User: The target is the Activator of Hsp90 ATPase homologue 1/2-like C-terminal domain-containing protein from Propionibacteriales.

Target sequence: MPEATGELRDGSHIAISRAFDAPIERIWAAVTDPALLQRWYGTWTGDPASGEVTLAVTSEGDTEGSPLRIDECRSPDLLRVTTLHPVFQWRLALELAETDGVTTLTLVQDFDEGDDVSSIGPGWEYYLDRLVAVETGGDLAEVNFERDYFPAQQRYYRDLGEAMTF

Starting minibinder: MSNENLSEKQIELAEEIAEAKKKFIEAIEEDVEAAIELYVELAEELFEAAKEISENKKERRENLIVVKKVMWELYQYWREVKRYLRQ

Predicted structure:
């Protein structure tokens, strides 16, 4: 059973990391190329140079998608984005670093008070493990949300949420 | 008055939530595209109400979670109606 790995940063951020035996450019493509992202999470359309794309989380059945503002994109090691929901703006960063042929990907979310960290955290653990499965030739069906992530990791992330400061 | 209990404040928040839902549904029936402006105003009002009735950090977090869940569900309803009308 996978254990939760998220860590509290800077009062209200959660960082979740995975390591890959792959060059940084390969992992960057897996999280930014719409066809590769589709293998484990969702896809997007639009022109990134405009500063906004439409992200559809197709793994959750969303084909319409929602606007996503690109706040910073520094290939191959940093992507910052904000969801443009009129009220609930998720602020996310993907940080990549390569050392000795191992690329570490860290997903960081900057939470607002009242965000349901106990549900969001296990969701990111799940999706990042789907990415690991894709990158290692594993079976996506063995990454099972209800069996291994939620509610199994809910208490871990509830405790992190309760420790946040705003 | 010192014995005003959590059920009275919880009832007040629930009534504000119910009123916000009613206002939003009525706005959707009138003009689904314009309703999103009211959605934002209602969310702000409910966030403030949740903070105002809360006596400590734990209650504030819990009440805000409740309001955000309701507002998320209303947003999904708005998307569903908008999609249906475009068919």
């Amino acid at each position: 059973m996978p254990e939760a790995t998220g860590e509290l940063r800077d009062g209200s951020h959660i960082a979740i990391s995975r390591a890959f035996d792959a060059p940084i450019e390969r992992i960057w493509a897996a999280v930014t190329d719409p066809a590769l992202l589709q293998r484990w999470y969702g896809t997007w359309t639009g022109d990134p140079a405009s500063g906004e794309v439409t992200l559809a989380v197709t793994s959750e059945g969303d084909t319409e998608g929602s606007p996503l503002r690109i706040d910073e994109c520094r290939s191959p090691d940093l992507l910052r984005v904000t969801t443009l929901h009129p009220v609930f703006q998720w602020r996310l960063a993907l940080e990549l670093a390569e050392t000795d042929g191992v690329t570490t990907l860290t997903l960081v979310q900057d939470f607002d008070e009242g965000d349901d960290v106990s549900s969001i955290g296990p969701g990111w653990e799940y999706y990042l493990d789907r990415l690991v499965a894709v990158e290692t030739g594993g079976d996506l069906a063995e990454v099972n949300f209800e069996r291994d992530y939620f509610p199994a990791q809910q208490r871990y992330y509830r405790d992190l949420g309760e420790a946040m400061t705003f | 008055m010192s014995n005003e209990n959590l059920s009275e404040k919880q009832i007040e928040l629930a009534e504000e939530i119910a009123e916000a839902k009613k206002k939003f549904i009525e706005a959707i029936e009138e003009d689904v595209e314009a309703a999103i402006e009211l959605y934002v105003e209602l969310a702000e009002e409910l966030f403030e109400a949740a903070k105002e009735i809360s006596e400590n950090k734990k209650e504030r977090r819990e009440n805000l979670i409740v309001v955000k869940k309701v507002m998320w569900e209303l947003y999904q309803y708005w998307r569903e109606v908008k999609r249906y009308l475009r068919q």

Advisor: All structures and binding changes discussed here are predicted by computer, not measured.

User: Is it true that Y75I with R79L would leave the starting binder's affinity unaffected?

Advisor: No, predicted binding drops. The binder's Y75 rests against target H85 and P86, whereas isoleucine only grazes H85. R79 forms salt bridges with target D62 and E64 and a hydrogen bond to the G65 backbone, none of which leucine can make. Binder R61 also loses its salt bridge to target E162. Either replacement could be responsible, and the starting design remains our reference.

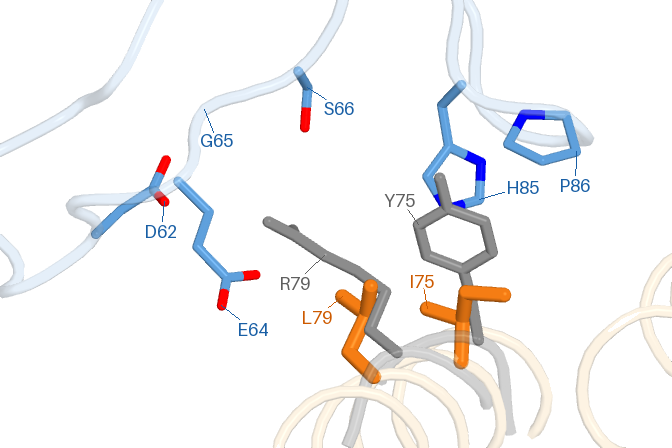
Y75I and R79L near target D62, E64, G65, H85 and P86, with old side chains gray, new ones orange and target residues blue. In every panel, a dashed line is a polar contact in that particular model; the text goes by what most predictions agree on, which may be fewer bonds.

User: Is K68Y with R79Y expected to enhance or reduce affinity?

Advisor: It is expected to do neither, so the reference stays. K68 gives up a salt bridge to target D115 and a hydrogen bond to the E113 backbone, but tyrosine keeps the contact with F88, lies against D115 and D116, and hydrogen-bonds to W90. Binder Y79 hydrogen-bonds to target D62 and leans on E64. These new contacts may offset the lost charge pairs.

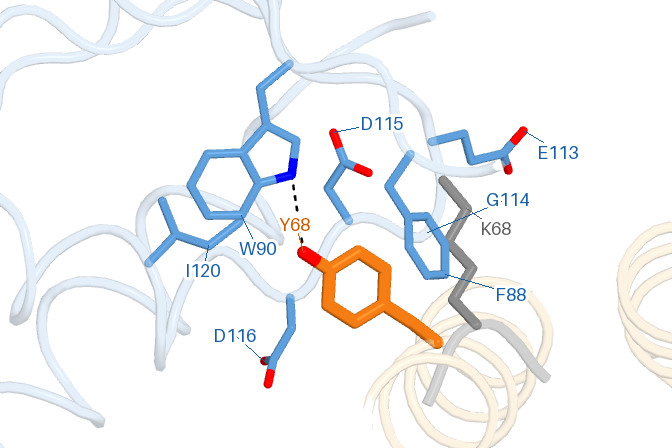
K68Y among target F88, W90, E113, D115 and D116.

User: Does A43R with Y75Q push affinity up or down?

Advisor: Far down in the prediction, with no reliable bound arrangement. In the reference, the binder's small A43 sits against target V87, where a long, charged arginine may fit poorly. Glutamine also removes the ring that meets target H85 and P86. Both explanations are inferences from the old contacts.

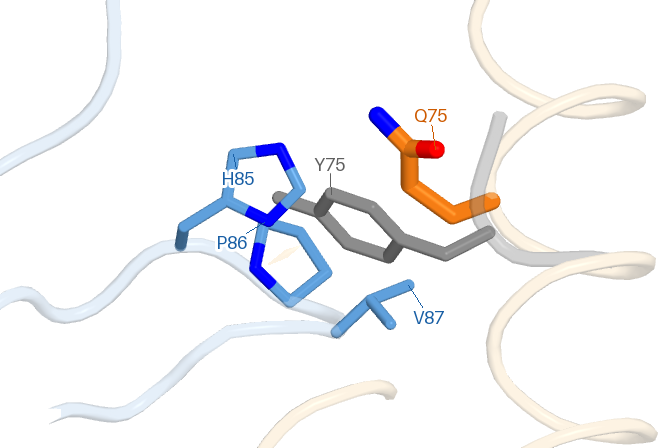
Y75Q beside target H85, P86 and V87.

User: Would ordering Y39H with R61F give me a better binder?

Advisor: No, a much worse one is predicted, and the model cannot place it with confidence. Binder Y39 in helix 2 spans target H85, P86 and V87, which the smaller, more polar histidine may cover less well. Phenylalanine cannot reproduce R61's salt bridge to target E162. Their separate costs are unknown.

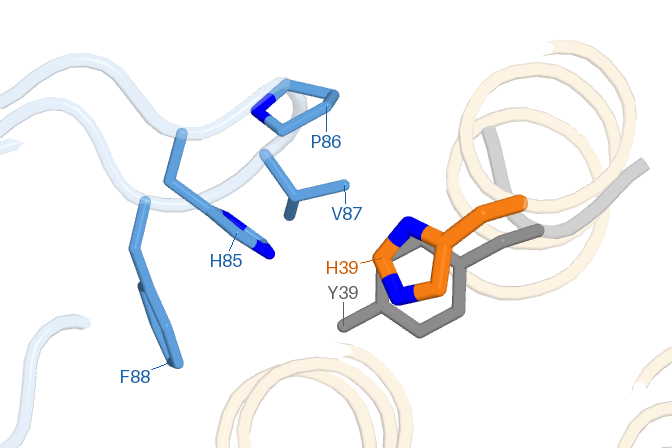
Y39H beside target H85, P86, V87 and F88.

User: Would L64Y with Y75H leave binding unchanged?

Advisor: No, computed binding falls. Binder Y64 keeps leucine's contact with target E113 and adds G114, while H75 still meets H85 and P86. The visible loss is elsewhere, as binder R61 leaves target E162. The replaced residues' contacts don't explain the drop, so keeping the same neighbors is no guarantee of an equally good fit.

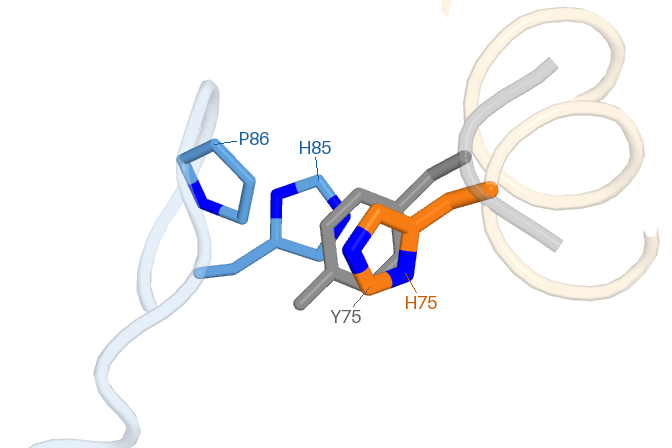
Y75H next to target H85 and P86.

User: Should I expect W72M with K82R to enhance affinity or reduce it?

Advisor: The prediction is enhancement, and this mutant becomes the reference. Methionine at binder position 72 touches target H85 and F88, as tryptophan does. R82 just reaches target E64, where lysine has no lasting contact. Binder V40 gains target V87 as F47 loses it, and K68 shifts from target E113 and G114 toward D115. A flexible methionine may let the helices settle better, though neither replacement can be credited alone.

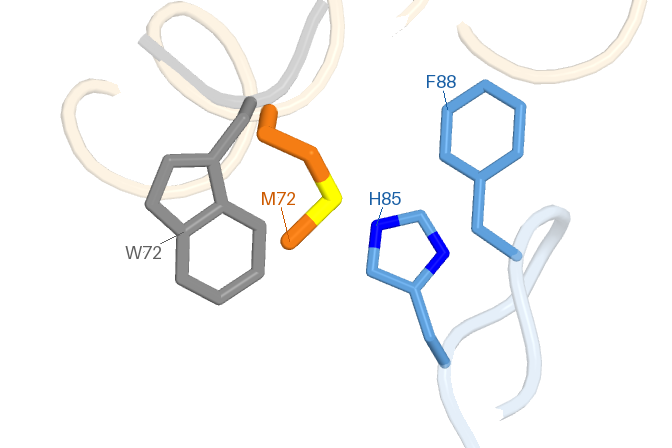
W72M against target H85 and F88.

User: What is your view of L64M with I65V, up or down?

Advisor: Down, according to the model. Binder M64 retains the contact with target E113, but the shorter V65 touches only G114, where isoleucine also reaches D116. Binder R61 trades its salt bridge with target E162 for a hydrogen bond to the G161 backbone. Reduced coverage of the loop around G114 may contribute.

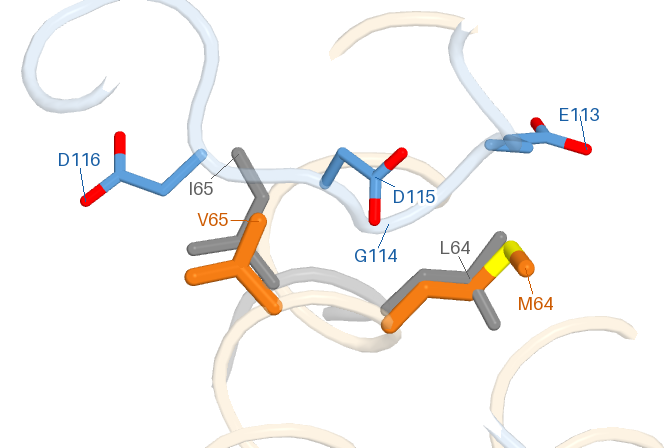
L64M and I65V along target E113, G114, D115 and D116.

User: Would I get a better binder by ordering L64T with R79N?

Advisor: No, the predicted binder is far worse. In the reference, R79 pairs with target E64 and hydrogen-bonds to S66 and the G65 backbone. Asparagine holds none of these, probably because it is short and uncharged. Binder T64 moves from target E113 to G114, and binder V40, R61 and K68 lose packing too, so the damage extends across the interface.

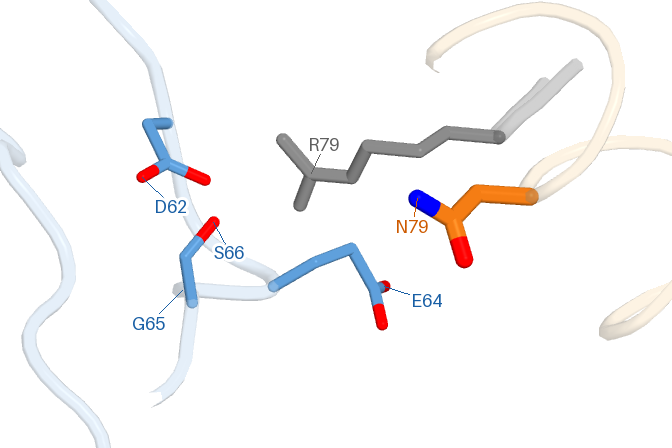
R79N facing target D62, E64, G65 and S66.

User: Is it true that R61E with I65N would make no difference to binding?

Advisor: No, predicted binding drops sharply, and no trustworthy complex emerges. R61E puts a negative charge where the binder pairs with target E162, which plausibly causes repulsion. I65N replaces the branched side chain resting on target G114 and D116 with an amide, which may add to the loss.

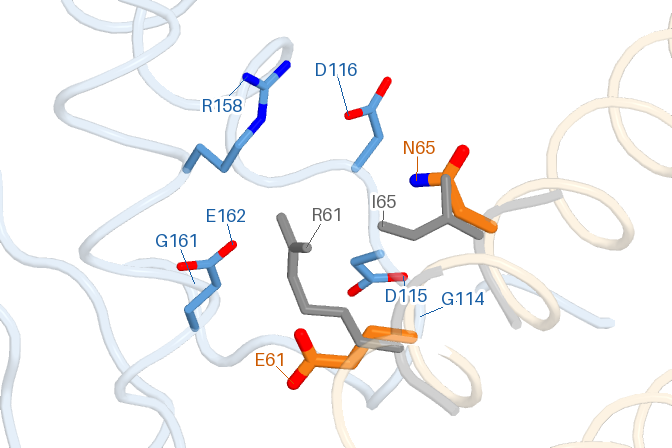
R61E and I65N near target G114, D116, G161 and E162.

User: Is K68H with Y75N expected to strengthen or weaken binding?

Advisor: It is expected to weaken it greatly, leaving the binding position uncertain. The binder's K68 lays its chain on target F88 and its charge on D115, while histidine is shorter and mostly neutral. Losing that charge is tolerated in the K68Y mutant, however, so lost reach or the removal of Y75's ring from target H85 and P86 may matter more.

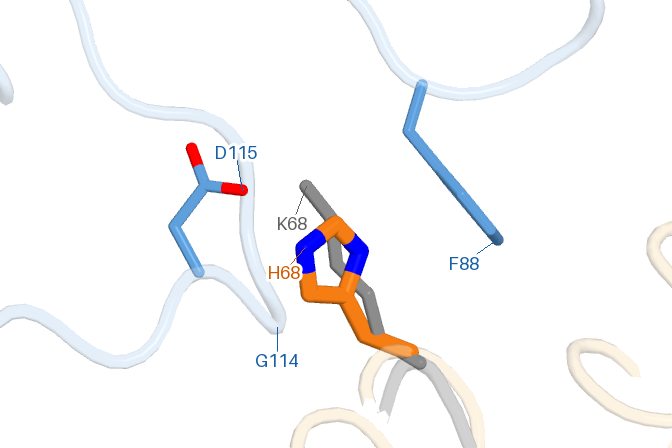
K68H overlaid on the reference pose, with target F88, G114 and D115.

User: Which way does F47L with R60Y push affinity?

Advisor: Neither way, the model suggests, so we keep the reference. Binder L47 meets target F88 as phenylalanine does. Y60 still lies against target E113, though without arginine's salt bridge. Binder K68 returns toward target E113 and G114, while R61 loses its bridge to E162 and I65 leaves D116. Neither lost salt bridge appears indispensable.

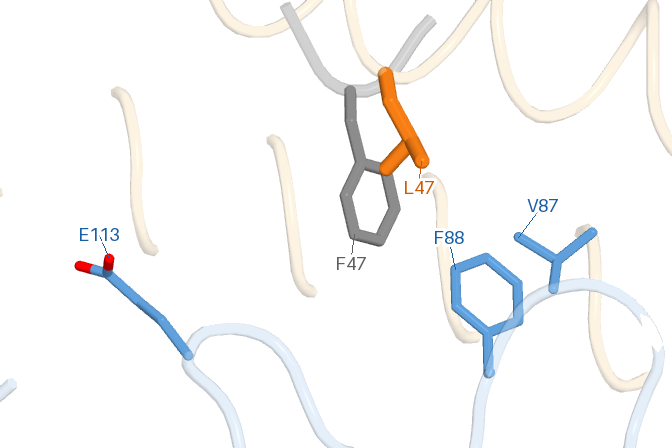
F47L with target V87, F88 and E113.

User: Would ordering I65T with M71L improve on what I have?

Advisor: Yes, a better binder is predicted, and it becomes the reference. Binder T65 is branched like isoleucine and keeps the contact with target D116, but also hydrogen-bonds to the G114 backbone. L71 takes over methionine's contact with target F88. Binder R61 leaves the E162 side chain for target E113, F166 and the M164 backbone. The valine mutant lacks threonine's hydroxyl and fares worse, so the new hydrogen bond is an attractive explanation, but M71L may contribute too.

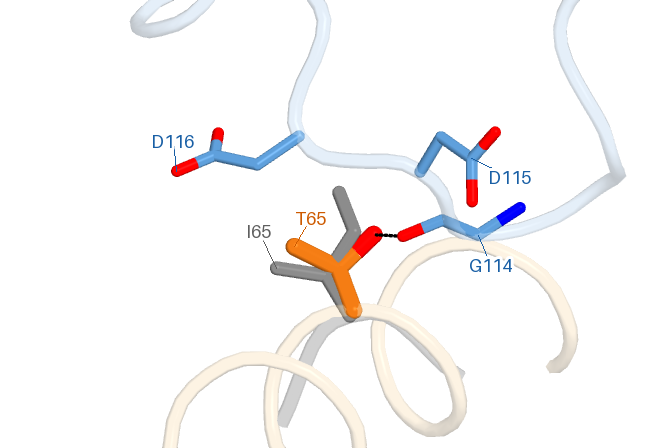
I65T beside target G114, D115 and D116.

User: Would binding be unaffected by R79L with R86Y?

Advisor: No, modelled binding declines. Leucine forfeits binder R79's salt bridges to target D62 and E64 and its hydrogen bonds to G65 and S66. Binder R86 only brushes E64, and tyrosine there has no stable contact. Position 79 is the likelier cause, since a nonpolar side chain offers this acidic loop no bonding partner.

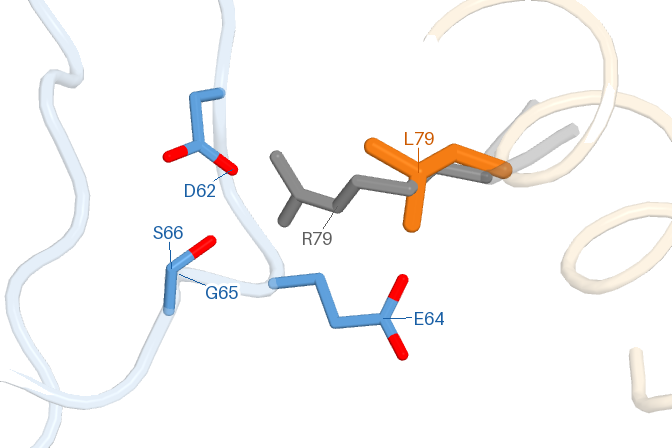
R79L opposite target D62, E64, G65 and S66.

User: Is A43G with K57E affinity-enhancing or affinity-reducing?

Advisor: Neither is expected, and the reference stands. Glycine loses binder A43's contact with target V87, and binder L71 slips off F88, without evident cost. Position 57 only skims target E113 with either side chain, which may be why reversing its charge is tolerated.

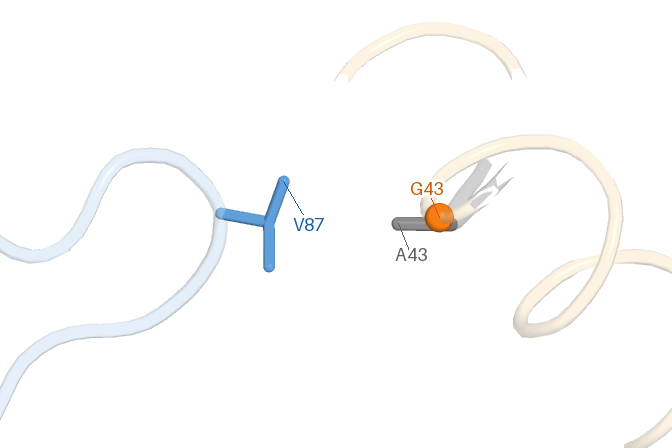
A43G next to target V87.

User: I'd welcome your opinion on Y39M with Y75W. Up or down?

Advisor: Predicted affinity goes down. Binder M39 keeps target V87 but loses tyrosine's contacts with H85 and P86. W75 still meets both, and binder V40 picks up P86, apparently without making up the difference. The missing ring at 39 is a plausible cause, although tryptophan may also fit less well at 75.

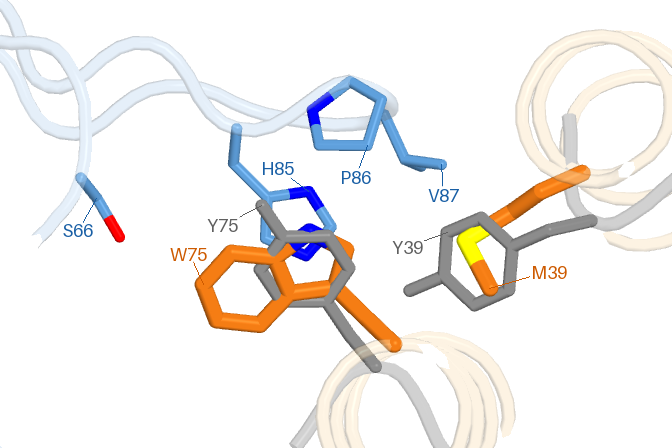
Y39M and Y75W around target S66, H85, P86 and V87.

User: Would F47L with R83M be a better binder to order?

Advisor: No, it is predicted to be equivalent. Binder F47 only grazes target V87 and F88 in this reference, and leucine grazes V87. R83 lightly touches target E64, as does methionine, which also brushes T63. Both positions seem peripheral. Binder R79 loses its salt bridge to E64 without a clear penalty.

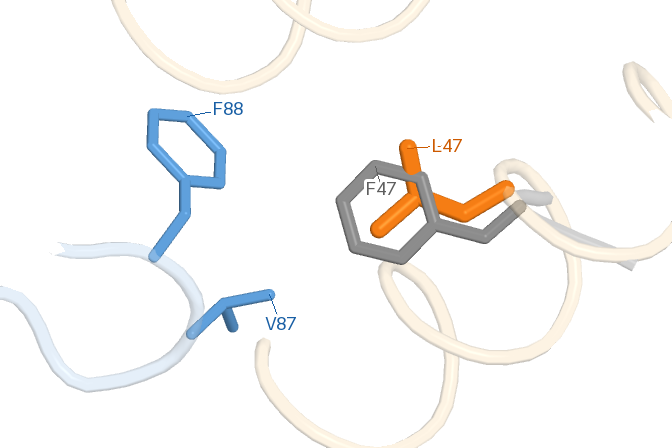
F47L near target V87 and F88.

User: Which design is best overall, and what does this target want?

Advisor: The best predicted design carries I65T, M71L, W72M and K82R, and its modelled interface is confident.

Its sequence is: MSNENLSEKQIELAEEIAEAKKKFIEAIEEDVEAAIELYVELAEELFEAAKEISENKKERRENLTVVKKVLMELYQYWREVRRYLRQ

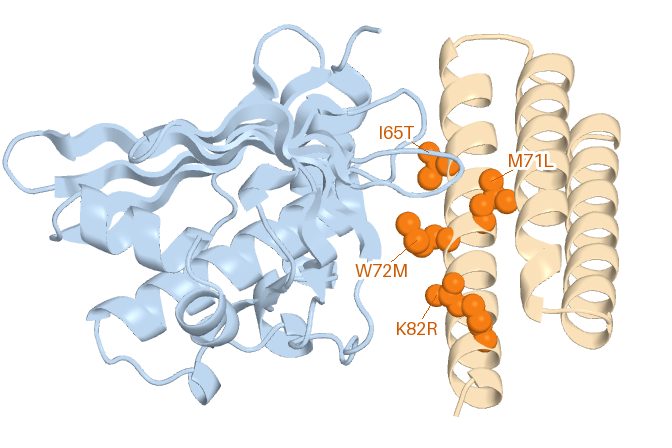
The final complex, with the target pale blue, the binder pale orange and side chains that differ from the start as orange spheres.

The predictions favor covering the target's H85 to F88 loop with aromatic and nonpolar side chains. Binder Y39 and Y75 do this alongside I36, V40, a small residue at 43, L71 and M72. Every mutant replacing either tyrosine fares worse, although each carries a second replacement.

The acidic loops on either side favor long basic side chains and hydrogen-bond donors. Binder R79 engages target D62 and E64 to S66, supported by R82. Along target E113 to D116, the predictions favor binder L64, T65's bond to the backbone, and K68 and K69 for charge pairing, while R61 reaches the target's C-terminal end. Tyrosine can stand in at 60, or at 68 and 79 together, and positions 47, 57 and 83 appear tolerant.

The predictions argue against short or purely nonpolar residues at 79, replacing L64 or the tyrosines at 39 and 75, and, more tentatively, a bulky charged residue at 43 or a negative charge at 61.